# Designing a minibinder for a Nitrosomonadales surface-adhesin protein E-like domain-containing protein

Target sequence: MWKSILIALLAMVSTSAIGGWTKVDKNSSDGITRYVDITTIQKSDNKAKMVSLIDYKTAREAIEDKFLSIKVVQEYDCNEVKKRILTFNTYSGNMGKGVVLYTNTTPSKWEILSSPRNIGLILWEIACGN

Starting binder: GLPFRIRSGDDPTVLEVVNEDGELVGAFRFARPLPPVESNDDVSPDVIRELLRFVTIQIFIAPDVDDLYRAADFLRALLDAQ

Folding the sequences together gives this model.
């Protein structure tokens, strides 16, 4: 059952993804669109890693730096239902295009995914094959 | 509870932000070694600004983590006091 879901997700990426991104469309009316690259899912033991992308219609600002997208490598704990950020890059253009403005490689604290409306829980379900 | 704190991490390039309960909010690596931090007053404005940038970006990635918003408020207040 779990393996069938994972296989179907991989097959969907092979046939539907242009540029390798699969849209995770939740409340995109706020000018924020979220994507995952399911071809990047790497499972080991009880953990999964996956690349996601956050794309903005309007540039976001972090202390004088403006960016239009963020590419994030996240790790998910498939037993305890939590995630953490391993690395991120901010980009001057949409969809991970342009120049890299900021890079972080220090892993974040684990975030417990308790809310059903949390986009992190949706990403966790995709990465963990649930 | 206790105020937020900035402290030295495991090596000279890492600073940590810790919440009122003593829990790690995040650890951030800088491109250069930093002086040991024994109090919030030991941290230069440029370093505070960089910490704030990291926290702000993490809010964009994980907007449901309340400690990140409070850490950003703490860092901004600390920067304004400089």

All structures here are computer models, and the binding outcomes are predictions drawn from them, not measurements.

## The first helix and the loop beyond it

Trial 1. What happens when the binder's first helix takes the edit Phe54 to Ala?

Result: Computed binding goes up, and this design becomes the baseline. Phenylalanine rests against the target's Tyr102 and Asn104, while alanine keeps only Tyr102. The binder's Gln58 also settles against target Phe88, which suggests that removing the bulky ring lets the helix sit more comfortably.

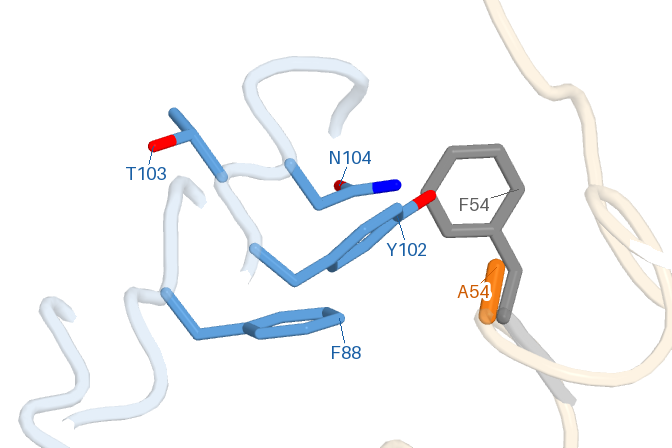
Phe54 to Ala beside target Phe88, Tyr102 and Asn104, with the old side chain gray, the new one orange and target residues blue. Only one of the repeated predictions is pictured each time, with dashes for its possible hydrogen bonds; some don't hold up in repeat predictions, and the text doesn't count them.

Trial 2. How does Ala54 to Arg fare at the same position?

Result: It is predicted to weaken binding, so alanine stays. Arginine still lies against the target's Tyr102 and adds a hydrogen bond to it, as does the binder's Glu50. However, binder Gln58 loses touch with target Phe88. A long, charged side chain may cost more here than the new bonds repay.

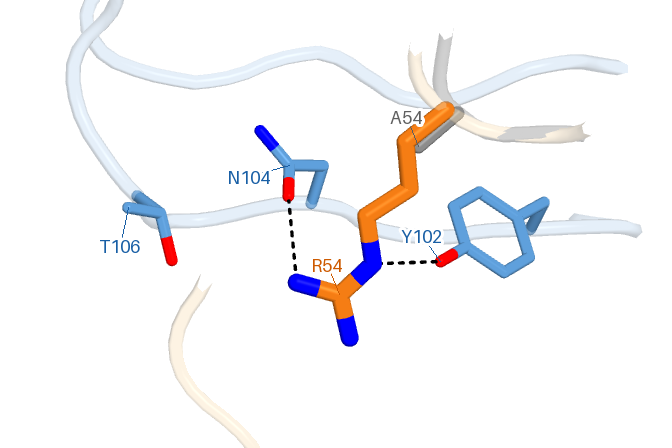
Ala54 to Arg, with target Tyr102, Asn104 and Thr106.

Trial 3. Further along the helix, what is the effect of Phe60 to Ile?

Result: The design ranks far worse, and the baseline keeps Phe60. The binder's ring lies against the target's Arg60 and Phe67, but isoleucine reaches only Arg60. A flat aromatic surface suits both an arginine and another ring, and the shorter, branched side chain probably cannot cover the pair.

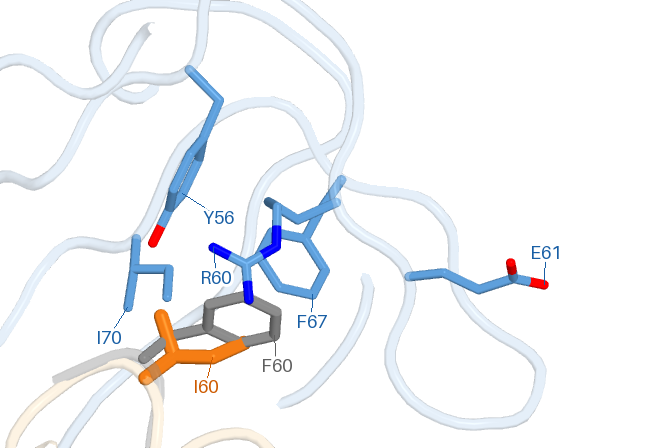
Phe60 to Ile, with target residues including Tyr56, Arg60 and Phe67.

Trial 4. What does Arg49 to Tyr do earlier in the helix?

Result: Predicted binding is about the same, and the edit is not kept. Either side chain leans on the target's Ile63, so the charge appears dispensable. Elsewhere, binder Arg29 and Ala54 gain hydrogen bonds to target Thr105 and Tyr102, while binder Arg53 and Ile57 lose some packing around target Ala62, Ile63 and Asp65. These shifts may cancel out.

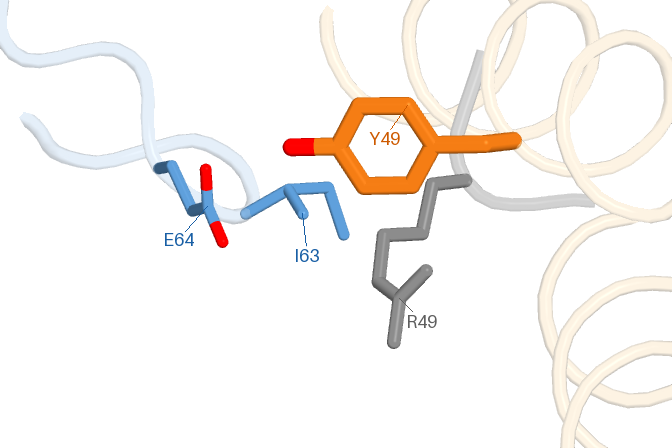
Arg49 to Tyr, next to target Ile63 and Glu64.

Trial 5. How does the helix respond to Ala54 to Ser?

Result: The predicted effect is negative, and Ala54 remains. Serine preserves the contact with the target's Tyr102 and adds a hydrogen bond to Asn104, so contacts alone do not explain the drop. Serine favors helices less than alanine does, and its hydroxyl may be costly to shield from water.

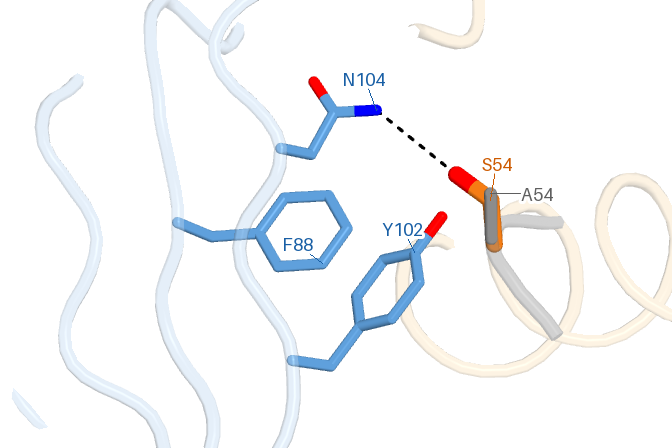
Ala54 to Ser, with target Phe88, Tyr102 and Asn104.

Trial 6. In the loop after the helix, what comes of Val65 to Thr?

Result: This edit is expected to reduce affinity and is set aside. Valine nestles against the target's Glu111, whereas the similarly shaped threonine hydrogen-bonds to it. The binder's Asp64 also no longer sits close to that like-charged glutamate. Both changes look helpful, leaving the outcome unexplained unless the nonpolar contact is worth more.

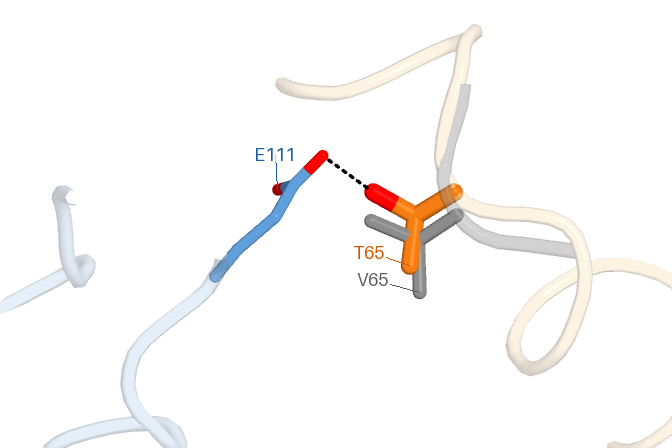
Val65 to Thr, beside target Glu111.

## The third strand and the loop that follows

Trial 7. What happens with Arg32 to Asn in a binder loop?

Result: The design ranks better and becomes the baseline, now carrying Ala54 and Asn32. Neither arginine nor asparagine makes lasting contact with the target. Hydrogen bonds appear elsewhere, from binder Arg29 to target Thr105 and from the backbone of binder Glu50 to target Tyr102. The benefit is presumably indirect, perhaps through the way the loop positions the neighboring strand.

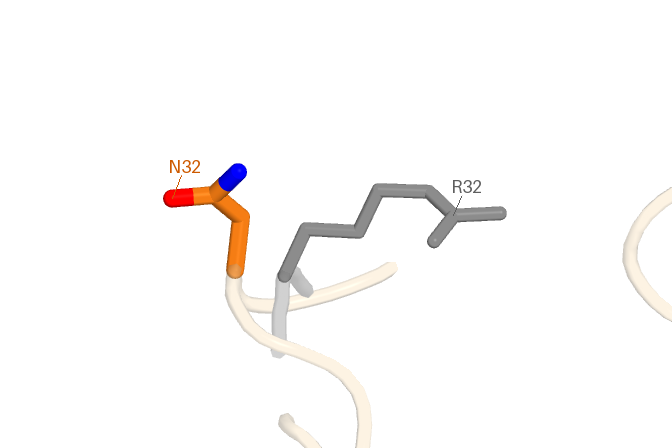
Arg32 to Asn, with no target residue near enough to be drawn.

Trial 8. On the binder's third strand, how does Phe28 to Ser fare?

Result: Computed binding hardly moves, and the baseline keeps Phe28. The ring rests on the target's Tyr102, while serine only grazes Tyr102 and Asn104. Binder Val14, Ala27 and Arg29 also give up contacts with target Thr105 and Thr106. It is unclear why these losses cost so little, but phenylalanine does not appear essential here.

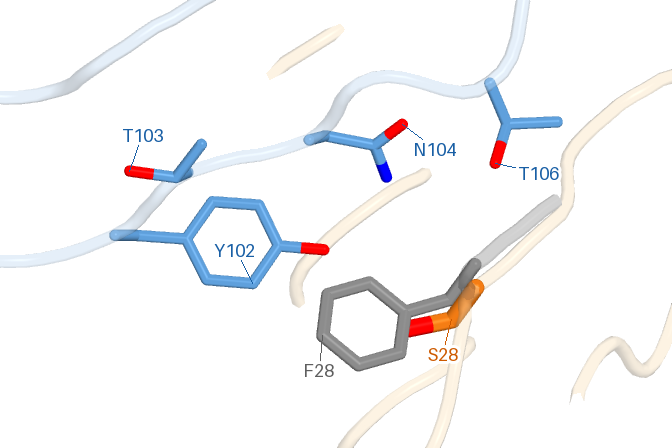
Phe28 to Ser, with target Tyr102, Thr103, Asn104 and Thr106.

## The helix and the binder's strands

Trial 9. Back on the helix, what does Ala54 to Leu do?

Result: Computed binding goes down, so alanine is retained. In this baseline it only brushes the target's Phe88, Tyr102 and Asn104. Leucine presses against Phe88 and Asn104, but binder Ala27 loses its backbone hydrogen bonds to target Asn104 and Thr106, and binder Val14 leaves Thr106. Extra bulk may push the binder's strands away. Taken with phenylalanine, arginine and serine, this suggests that position 54 suits a side chain both small and nonpolar.

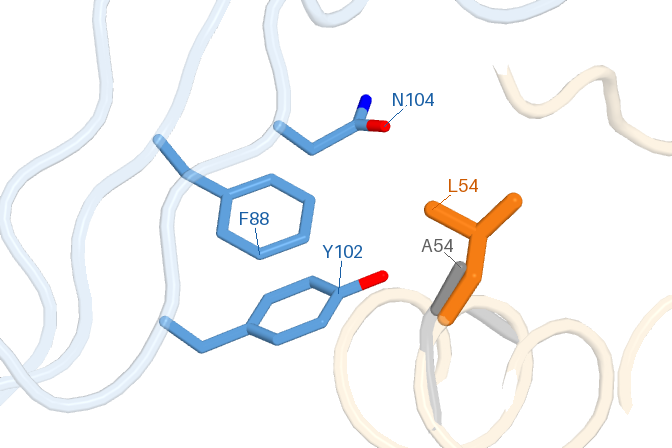
Ala54 to Leu, with target Phe88, Tyr102 and Asn104.

Trial 10. What is the effect of Leu52 to Met on the same helix?

Result: It is predicted to weaken binding, and Leu52 stays. Both residues lie against the target's Ile63. Binder Ala54 gains contact with target Tyr102 and binder Asp67 forms a salt bridge with target Lys109, but the Val14 contact and Glu50 backbone bond from the binder disappear. The more flexible methionine may simply be a less snug partner for Ile63.

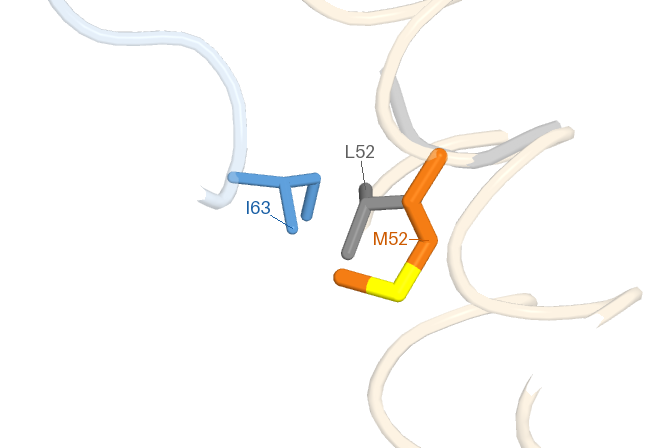
Leu52 to Met, against target Ile63.

Trial 11. How does the third strand respond to Arg29 to Glu?

Result: The design ranks worse, leaving Arg29 in place. Arginine hydrogen-bonds to the target's Thr105, whereas glutamate makes only glancing contact with Thr105 and Thr106. Although binder Ala54 gains contact with target Tyr102, binder Phe28 loses it, and binder Val14 and Ala27 lose their hold on Thr106. Arginine's reach and hydrogen-bond donors probably help secure this strand.

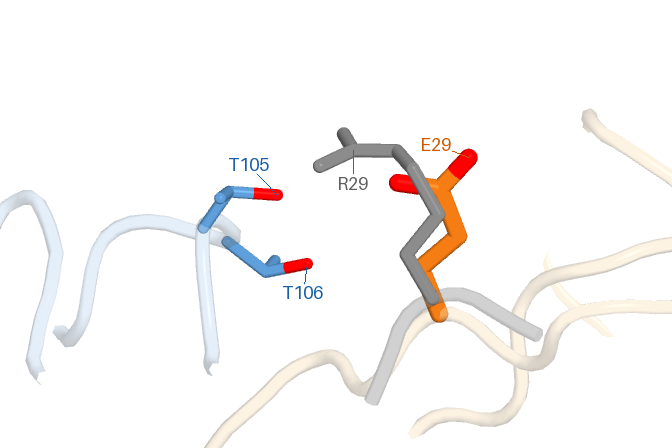
Arg29 to Glu, with target Thr105 and Thr106.

Trial 12. On the binder's second strand, what comes of Val14 to Ile?

Result: The predicted effect is negative, and valine is kept. Valine touches the target's Thr106, but isoleucine, though larger, finds no stable contact. Hydrogen bonds from binder Ala27, Arg29 and Glu50 to target Thr106, Thr105 and Tyr102, respectively, also vanish. One added carbon may be enough to disturb the fit of the strands.

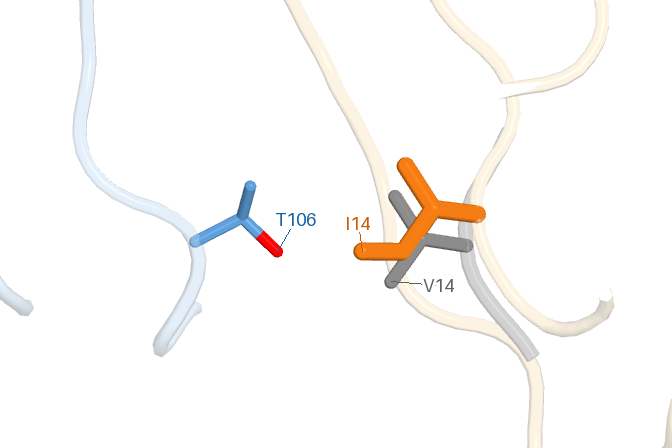
Val14 to Ile, near target Thr106.

## The helix face and the third strand

Trial 13. What happens when the helix takes Arg53 to Asn?

Result: This is expected to reduce affinity sharply, so Arg53 remains. Arginine lies along the target's Ile63 and Tyr102 and forms a salt bridge with Asp65. Asparagine keeps the Ile63 contact and hydrogen-bonds to its backbone and to Asp65, but has neither the charge nor the Tyr102 contact. A new salt bridge between binder Asp67 and target Lys109 does not make up the difference. Length and positive charge both seem useful here.

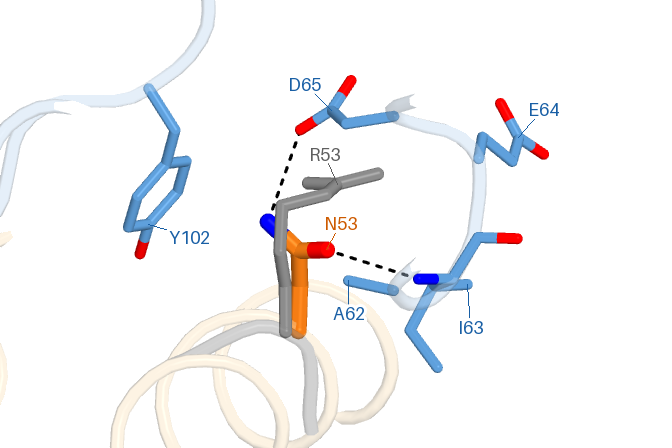
Arg53 to Asn, with target residues including Ile63, Asp65 and Tyr102.

Trial 14. How does Ile61 to Leu fare further along the helix?

Result: Computed binding goes down steeply, and the baseline keeps Ile61. Both isomers touch the same hydrophobic patch of the target, made of Ile70, Val72, Ile85 and Phe88. Yet binder Ala27 loses its backbone bonds to target Asn104 and Thr106, and binder Val14 slips off Thr106. The local contacts do not explain so large a drop, though leucine's different branching may shift the whole binder.

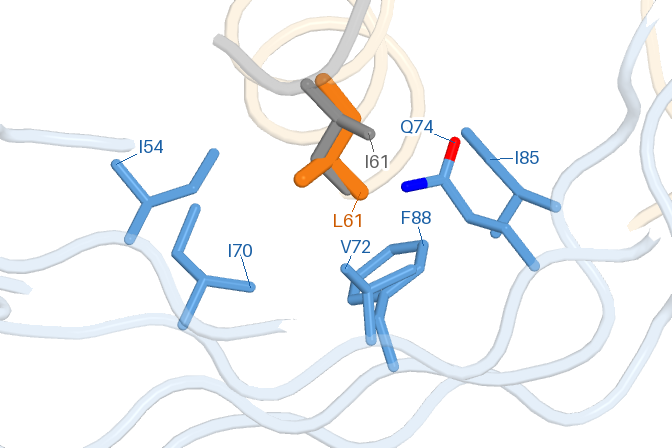
Ile61 to Leu, with target residues including Ile70, Val72, Ile85 and Phe88.

Trial 15. What does the helix edit Arg49 to Ala do?

Result: The design ranks worse and is not carried forward. In this baseline arginine only skims the target's Ile63, as does alanine. The neighboring binder Glu50 loses its backbone hydrogen bond to target Tyr102. Since tyrosine is tolerated in an earlier baseline, size may matter more than charge at position 49, although the direct contacts offer little evidence.

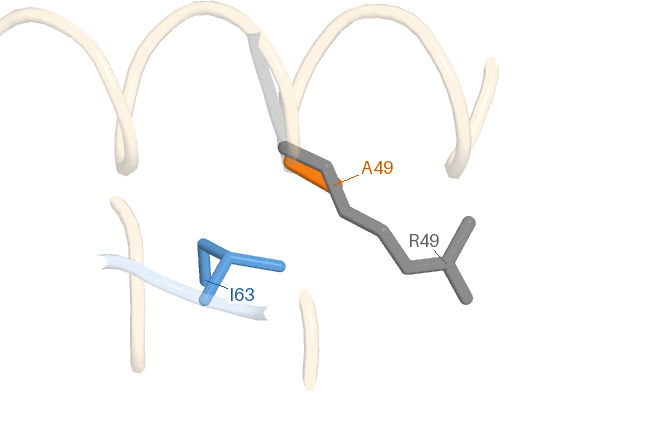
Arg49 to Ala, near target Ile63.

Trial 16. What is the effect of Arg53 to Ser on the helix?

Result: It is predicted to weaken binding greatly, and arginine stays. Serine still touches the target's Ile63 but gives up both Tyr102 and the salt bridge with Asp65. Binder Val14 and Ala27 lose their contacts with target Thr106, while binder Asp67 again pairs with target Lys109. As with asparagine, a short, neutral side chain seems unable to do arginine's work.

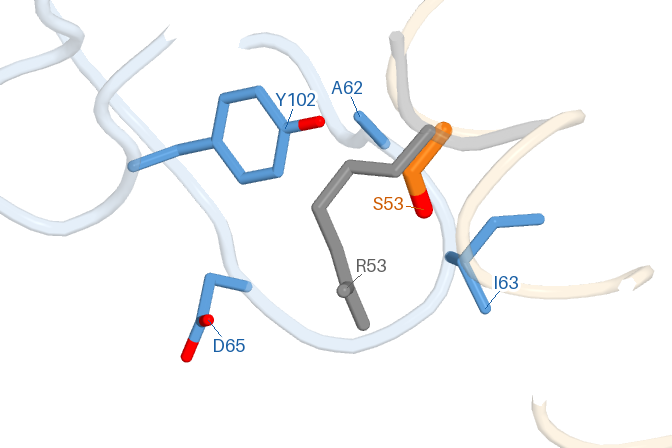
Arg53 to Ser, with target Ala62, Ile63, Asp65 and Tyr102.

Trial 17. How does the third strand respond to Phe28 to His?

Result: This edit is expected to enhance affinity, and it joins the baseline. Histidine rests against the target's Tyr102, as phenylalanine does, and also hydrogen-bonds to it. Binder Ala54 gains contact with the same tyrosine, while the Glu50 backbone bond to it is lost. Binder Asp64 loses a hydrogen bond to target Asn118 but also its closeness to the like-charged Glu111. A polar ring plausibly suits tyrosine by offering packing and hydrogen bonding together, which neither phenylalanine nor serine provides here.

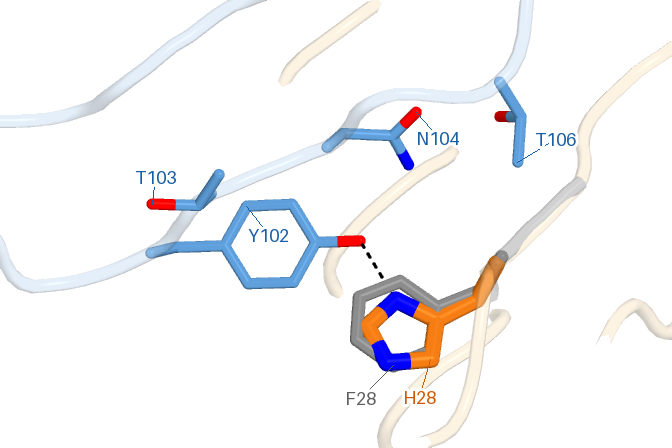
Phe28 to His, with target Tyr102, Thr103, Asn104 and Thr106.

## The design and its target

The best design combines Phe54 to Ala, Arg32 to Asn and Phe28 to His. It ranks far better than the start in predicted binding, and its interface is modeled with confidence.

Final binder: GLPFRIRSGDDPTVLEVVNEDGELVGAHRFANPLPPVESNDDVSPDVIRELLRAVTIQIFIAPDVDDLYRAADFLRALLDAQ

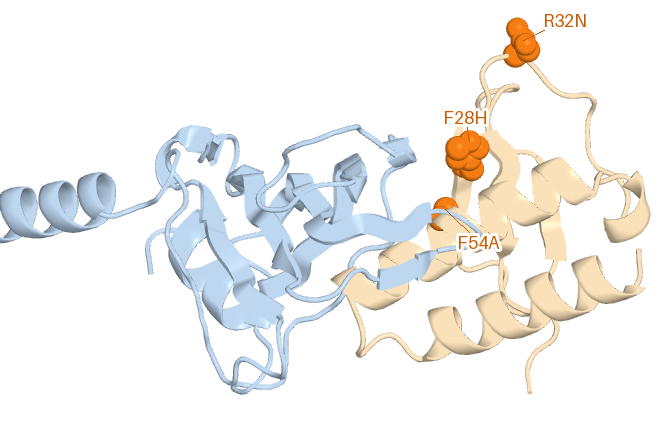
The whole final complex, with the target pale blue, the binder pale orange and the side chains that differ from the start as orange spheres.

The predictions favor a binder helix with closely fitted side chains: isoleucine at 61 on the target's Ile70, Val72, Ile85 and Phe88, an aromatic ring at 60 against target Arg60 and Phe67, and a long, positive arginine at 53 spanning target Ile63, Asp65 and Tyr102. The substitutions tried at these positions bring the largest predicted losses. Binder Ile57 also covers target Phe88, Thr90 and Tyr102, though no trial tests it. Leucine is preferred to methionine at binder position 52, and small, nonpolar alanine does best at 54.

On the binder's strands, the models favor histidine at 28 for the target's Tyr102, arginine at 29 for Thr105 and valine at 14 for Thr106, alongside backbone bonds from Ala27 to Asn104 and Thr106. In the binder's loops, they prefer asparagine at 32 and valine at 65.

The predictions argue against bulk or polarity at binder position 54, short neutral residues at 53, alanine at 49 and glutamate at 29. They also discourage assuming that a similar hydrophobic residue will fit, or that an added hydrogen bond will help by itself.